Designing a minibinder against ribonuclease VapC

The target is ribonuclease VapC from Pseudonocardiaceae, possibly a single domain of it. The site is mostly helical, with a few loop residues, and mixes hydrophobic side chains with polar and charged ones.

Target sequence: MIYFDTSALVKLVRTEAETPDLRAWIEDRSGRRAVSSSLARVELIRAVRVEGDEAIRVATRVLVEIDQLPMTMDLLDAAGALPLLLKSLDAIHLASALRLRGDLDAFVAYDKKLLVAADEMGLPTASPGTSG

The binder has 84 residues and faces the site with four strands.

Starting sequence: SPFDDELLRLIEAAQTGDPDAIAALKAFAKENASRFQIWENEDGDYLVAFEIQTDEGFGRFHLFFFPLEDGDGYEFYVLIEDAN

All structures and outcomes here are computed, and none rests on a binding measurement. Each mutant carries one swap in the binder and is compared with the working design, the best variant so far. Only swaps that improve on it are kept.

Binder Leu79, on the fourth strand, rests against target Ser38. Could Leu79→Phe cost the binder some of its grip?

Result: Yes, the predicted grip loosens. The ring reaches target Ser38, Arg41, Val42 and Met71, but touching more need not mean fitting better, and it may crowd the site.

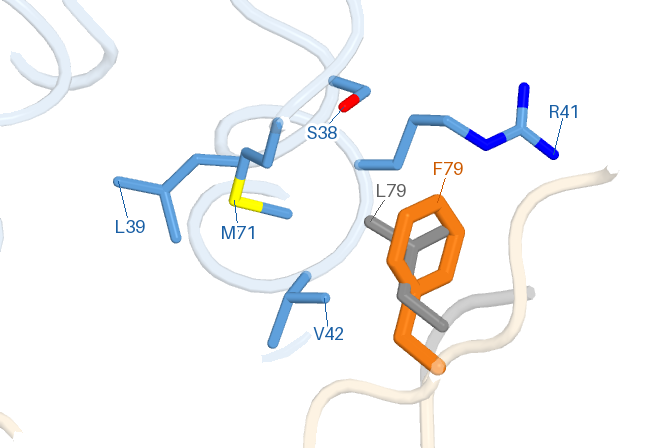
Binder Leu79→Phe, with the old side chain gray, the new one orange, and target Ser38, Arg41, Val42 and Met71 blue. The close-ups each come from a single predicted structure, whose polar contacts are dashed; the text follows the consensus of the predictions, so the two can differ.

Binder Phe66, on the third strand, lies against target Val42 and Arg46. Does Phe66→Asp leave binding intact?

Result: No, it greatly impairs predicted binding. Aspartate forms a salt bridge with target Arg46 but loses Val42, suggesting that a charge pair cannot replace the ring's hydrophobic cover.

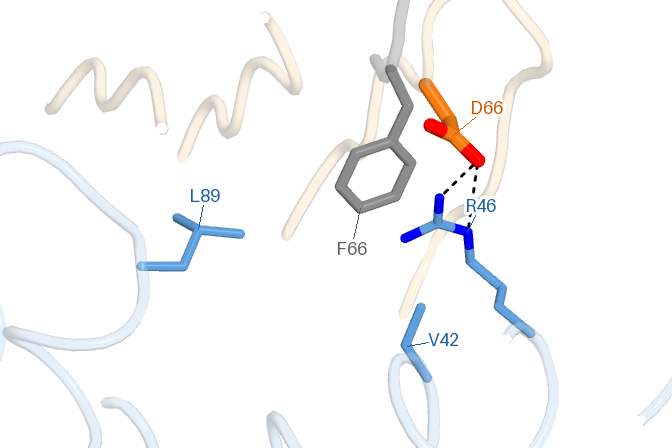
Binder Phe66→Asp beside target Val42, Arg46 and Leu89.

Binder His62, on the third strand, touches target Met71 and hydrogen-bonds to its backbone. Can His62→Phe be regarded as beneficial?

Result: No, it is predicted to be inconsequential. Phenylalanine meets target Met71 without the hydrogen bond, while binder Arg60 gains contact with target Met73. Packing may offset the lost bond.

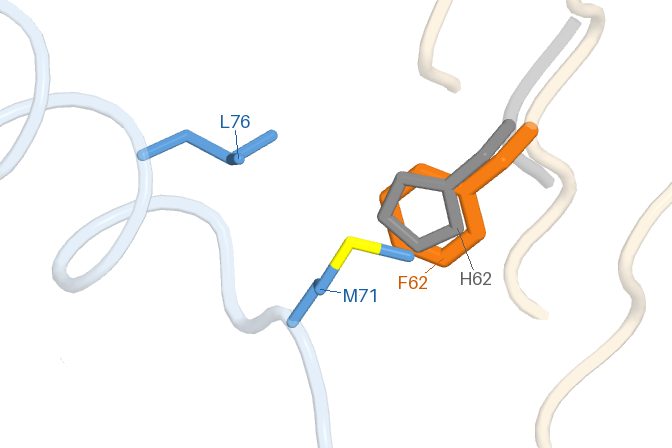
Binder His62→Phe beside target Met71 and Leu76.

Binder Glu75, on the fourth strand, forms salt bridges with target Arg46 and Arg49. Is binding diminished in the Glu75→Phe mutant?

Result: Yes, predicted binding is diminished. The ring lies against both arginines but cannot balance their charge, and a new bridge from binder Asp45 to target Arg46 apparently does not compensate.

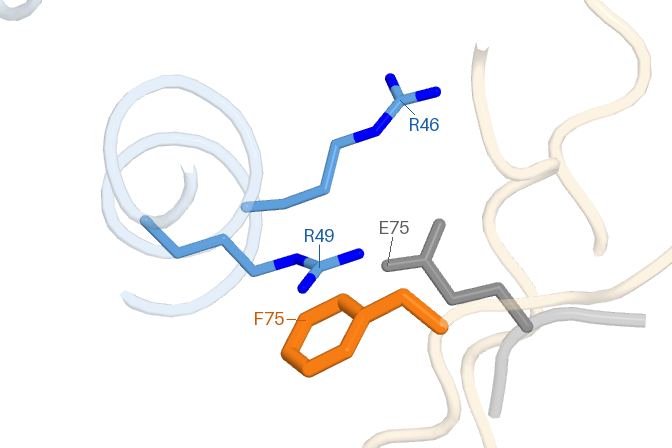
Binder Glu75→Phe beside target Arg46 and Arg49.

Binder Glu81, on the fourth strand, touches target Pro70 and hydrogen-bonds to Ser38 and the Met71 backbone. Could Glu81→His cost some grip?

Result: Yes, the modelled grip loosens. Histidine only grazes target Ser38, so the missing hydrogen bonds are the likely cause.

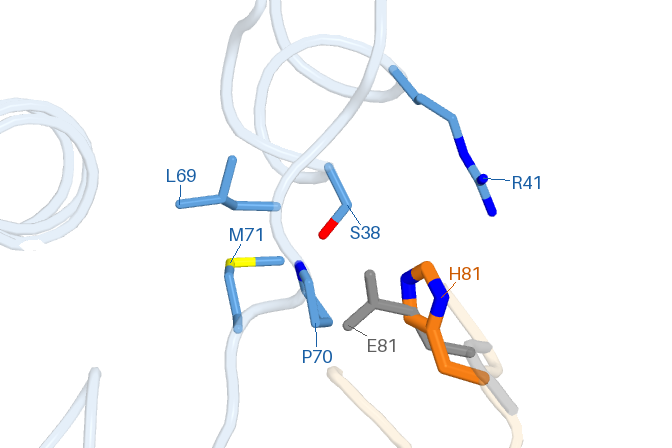
Binder Glu81→His beside target Ser38, Pro70 and Met71.

Binder Arg60, on the third strand, leans on target Thr72. Does Arg60→Trp leave binding intact?

Result: Yes, predicted binding is essentially untouched. Tryptophan settles on target Met73 instead, and binder Glu51 loses its contact there, perhaps an even trade. Arginine stays in the working design.

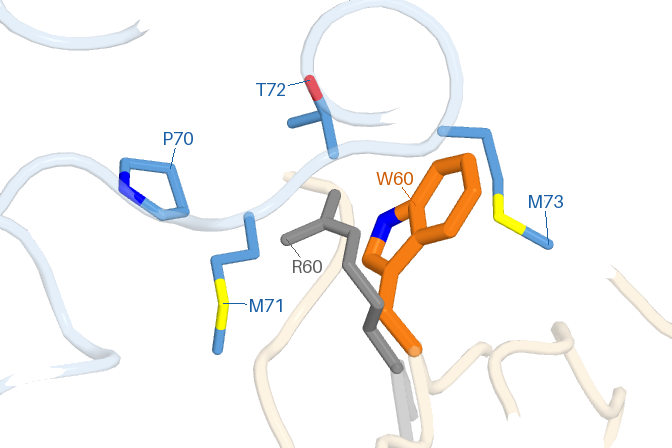
Binder Arg60→Trp beside target Met71, Thr72 and Met73.

Return to binder Leu79, which sits against target Ser38. Can Leu79→Glu be regarded as beneficial for engaging the target?

Result: No, it is predicted to be detrimental. Glutamate forms a salt bridge with target Arg41 and touches Val42. Among other shifts, binder Trp39 loses target Leu76, Ala79 and Gly80. Partly burying a charge may cost more than the bridge repays.

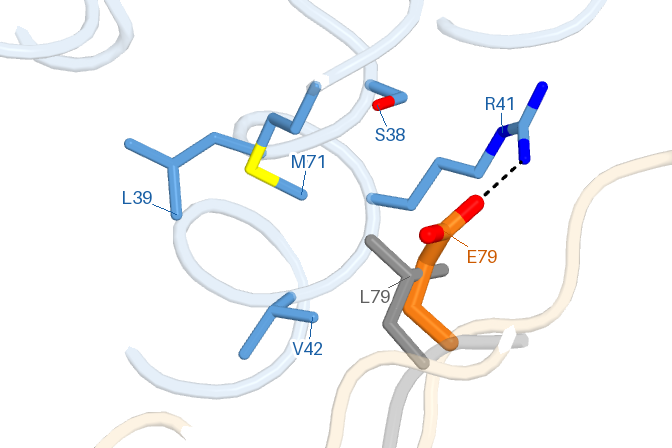
Binder Leu79→Glu beside target Ser38, Arg41 and Val42.

Binder Arg60 contacts target Thr72, and lysine carries the same charge. Is binding diminished in the Arg60→Lys mutant?

Result: Yes, computed binding is diminished. Lysine hardly reaches target Thr72. Since tryptophan is tolerated, a large side chain with a flat end probably matters more here than charge.

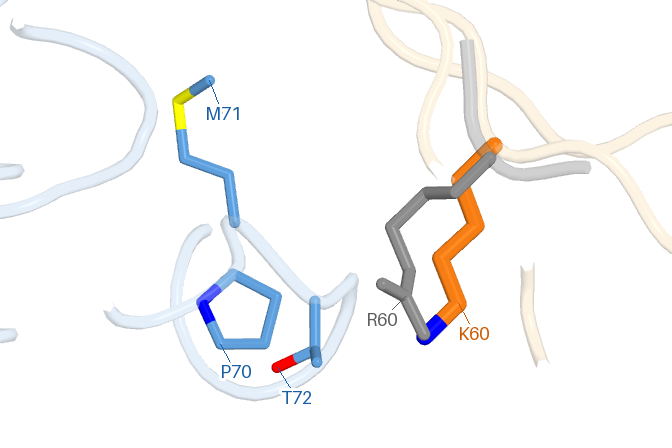
Binder Arg60→Lys beside target Pro70, Met71 and Thr72.

Binder Glu75 pairs with target Arg46 and Arg49. Could Glu75→Tyr weaken the binder's grip?

Result: Yes, the predicted grip loosens. Tyrosine touches only target Arg49, and binder Tyr77 loses target Arg46. Binder Asp45 bridges to that arginine, but a polar ring still seems a poor substitute for glutamate's charge.

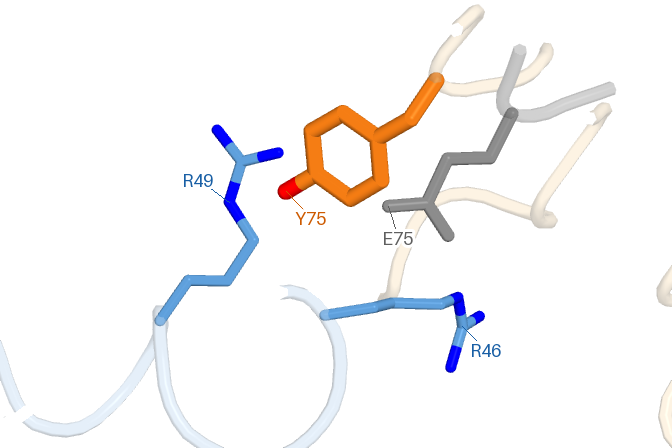
Binder Glu75→Tyr beside target Arg46 and Arg49.

Consider binder Leu79 and its contact with target Ser38 again. Does Leu79→Tyr leave binding intact?

Result: No, it severely impairs modelled binding. Tyrosine meets target Ser38, Arg41 and Met71. It may crowd the site as phenylalanine seems to, with the added burden of a hydroxyl to accommodate.

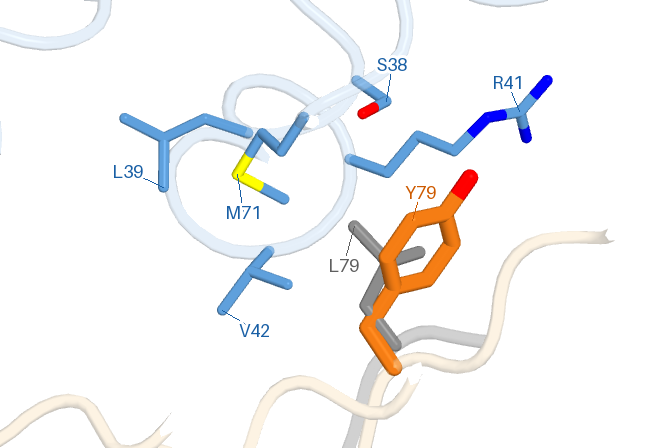
Binder Leu79→Tyr beside target Ser38, Arg41 and Met71.

Glu75→Gly removes the binder side chain that bridges target Arg46 and Arg49. Can this swap be regarded as beneficial?

Result: No, it is predicted to be highly detrimental. Glycine makes no lasting contact, and binder Phe66 trades target Val42 for Arg49, although binder Asp45 again bridges to target Arg46. Losing both charge and packing probably hurts, and glycine may also loosen the strand.

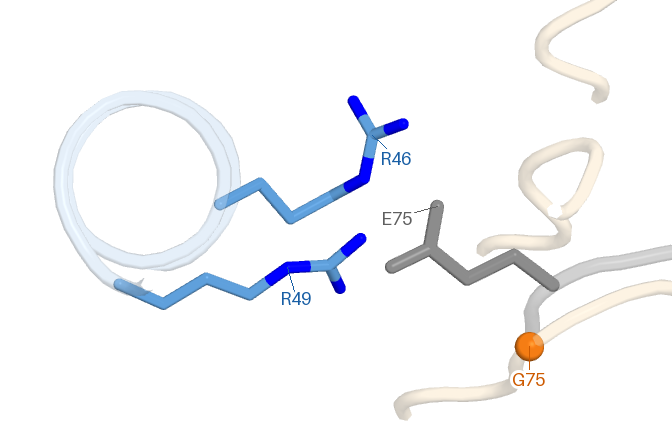
Binder Glu75→Gly beside target Arg46 and Arg49.

Binder Asp43, in a loop, just brushes target Lys87. Is binding diminished in the Asp43→Tyr mutant?

Result: No, predicted binding is about the same. Tyrosine finds no stable partner on the target, and there was probably little to lose.

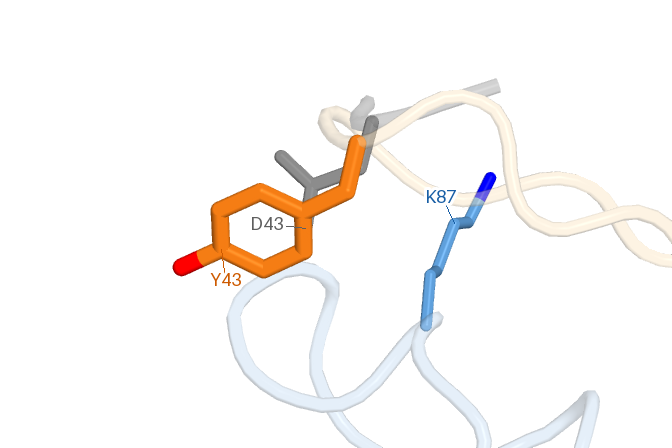
Binder Asp43→Tyr beside target Lys87.

Binder Gln37, on the first strand, touches target Met73 and Leu76 and hydrogen-bonds to Asp77. Could Gln37→Asp cost some grip?

Result: No, the predicted grip stays much as before. Aspartate keeps target Met73 but sits near the like charge of Asp77, and binder Trp39 and Glu51 lose contacts too. The contacts do not explain why this is tolerated.

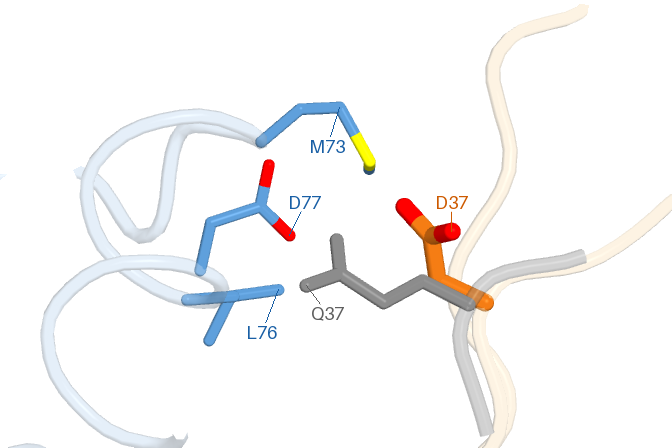
Binder Gln37→Asp beside target Met73, Leu76 and Asp77.

Binder Trp39, on the first strand, spreads over target Leu76, Ala79, Gly80 and Ser88. Does Trp39→Leu leave binding intact?

Result: Yes, and it improves predicted binding, so this mutant becomes the working design. Leucine only skims target Leu76, Ala79 and Gly80, while binder Gln37 gains a hydrogen bond to the target Met73 backbone. Less bulk may let the strand settle better.

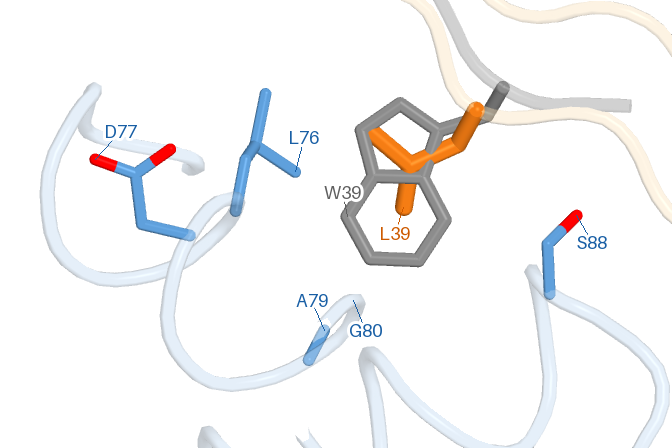
Binder Trp39→Leu beside target Leu76, Ala79, Gly80 and Ser88.

In the working design, binder Phe66 covers target Val42, Arg46 and Leu89. Can Phe66→Trp be regarded as beneficial?

Result: No, it is computed to make little difference. Tryptophan keeps target Val42 and Arg46 but not Leu89. Either ring seems to supply the cover that aspartate lacks.

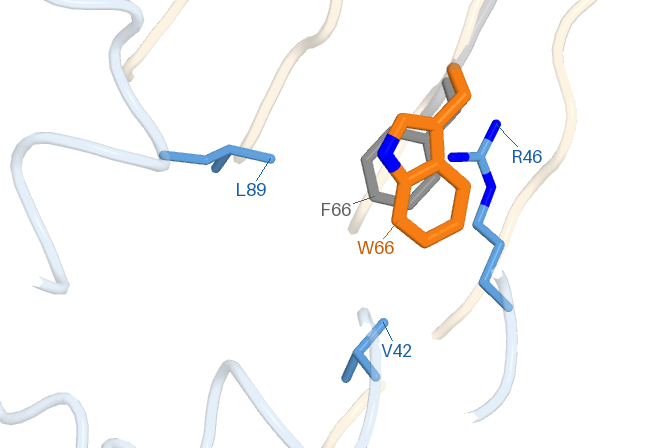
Binder Phe66→Trp beside target Val42, Arg46 and Leu89.

Binder Asn41, on the first strand, rests on target Ser88. Is binding diminished in the Asn41→Asp mutant?

Result: No, predicted binding is enhanced, and the swap joins Trp39→Leu in the working design. Aspartate touches target Lys87 and Ser88 and hydrogen-bonds to the latter's backbone. The backbone of binder Glu40 also bonds to target Ser88. Attraction to the lysine may help draw the strand in.

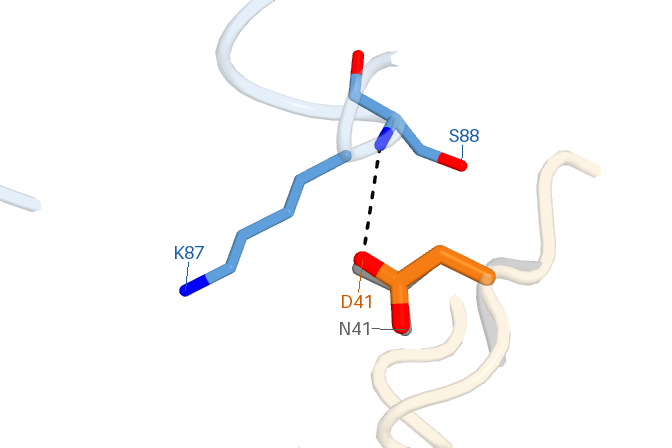
Binder Asn41→Asp beside target Lys87 and Ser88.

Binder Gln37 now hydrogen-bonds to target Asp77 and the Met73 backbone, while touching Met73 and Leu76. Could Gln37→Ile cost the binder some of its grip?

Result: No, the predicted grip tightens, and the swap is kept. Isoleucine gives up the hydrogen bonds but still meets target Met73 and Leu76. Binder Arg60 gains contact with target Met71 and Met73 and bonds to the Met71 backbone. As aspartate was tolerated, glutamine's bonds seem dispensable, and a hydrophobic side chain probably suits this patch better.

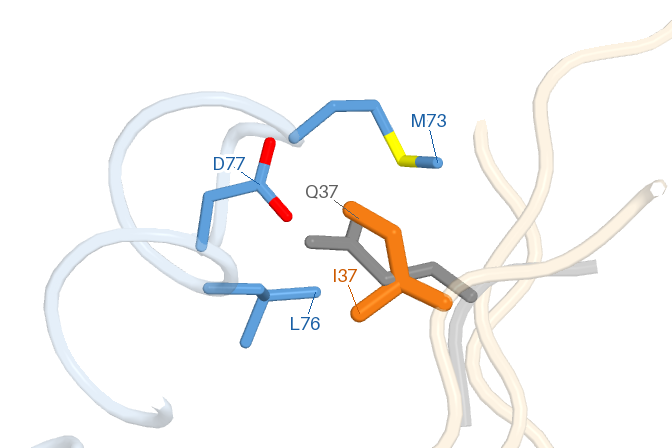
Binder Gln37→Ile beside target Met73, Leu76 and Asp77.

The best design in the series is Gln37→Ile/Trp39→Leu/Asn41→Asp. It is predicted to bind far better than the start, and its interface is modelled with confidence.

Final sequence: SPFDDELLRLIEAAQTGDPDAIAALKAFAKENASRFIILEDEDGDYLVAFEIQTDEGFGRFHLFFFPLEDGDGYEFYVLIEDAN

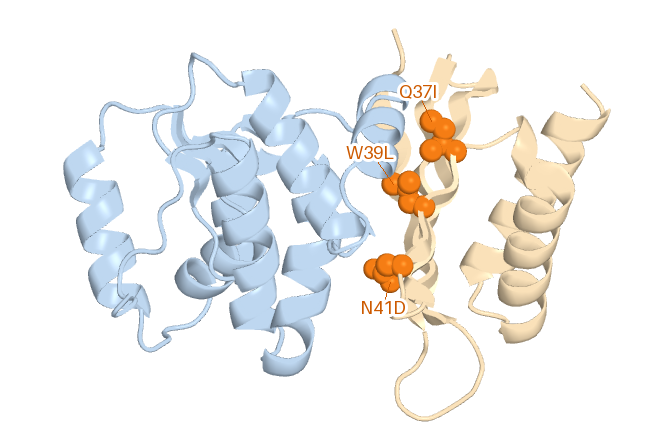
The final complex, with the target pale blue, the binder pale orange and the side chains that differ from the start as orange spheres.

What does this target want from a binder? On the first strand, the predictions favor moderately sized hydrophobic residues: Ile37 against target Met73 and Leu76, and binder Leu39, which ends up against target Ile92. They also favor aspartate at binder position 41, beside target Lys87 and Ser88.

On the third strand, they favor an aromatic ring at position 66 over target Val42 and Arg46, and arginine or tryptophan at 60 near target Thr72 and Met73. Histidine or phenylalanine serves at 62. On the fourth, they favor Glu75 for the target's Arg46 and Arg49, a compact Leu79, and Glu81 for hydrogen bonds to target Ser38 and Met71. Binder Phe64 and Tyr77 also cover target Val42, though neither was varied.

The predictions argue against tryptophan at binder position 39, lysine at 60, aspartate at 66, an aromatic ring or glycine at 75, an aromatic ring or glutamate at 79, and histidine at 81. They favor matching size and chemistry to each patch over simply touching more of the target.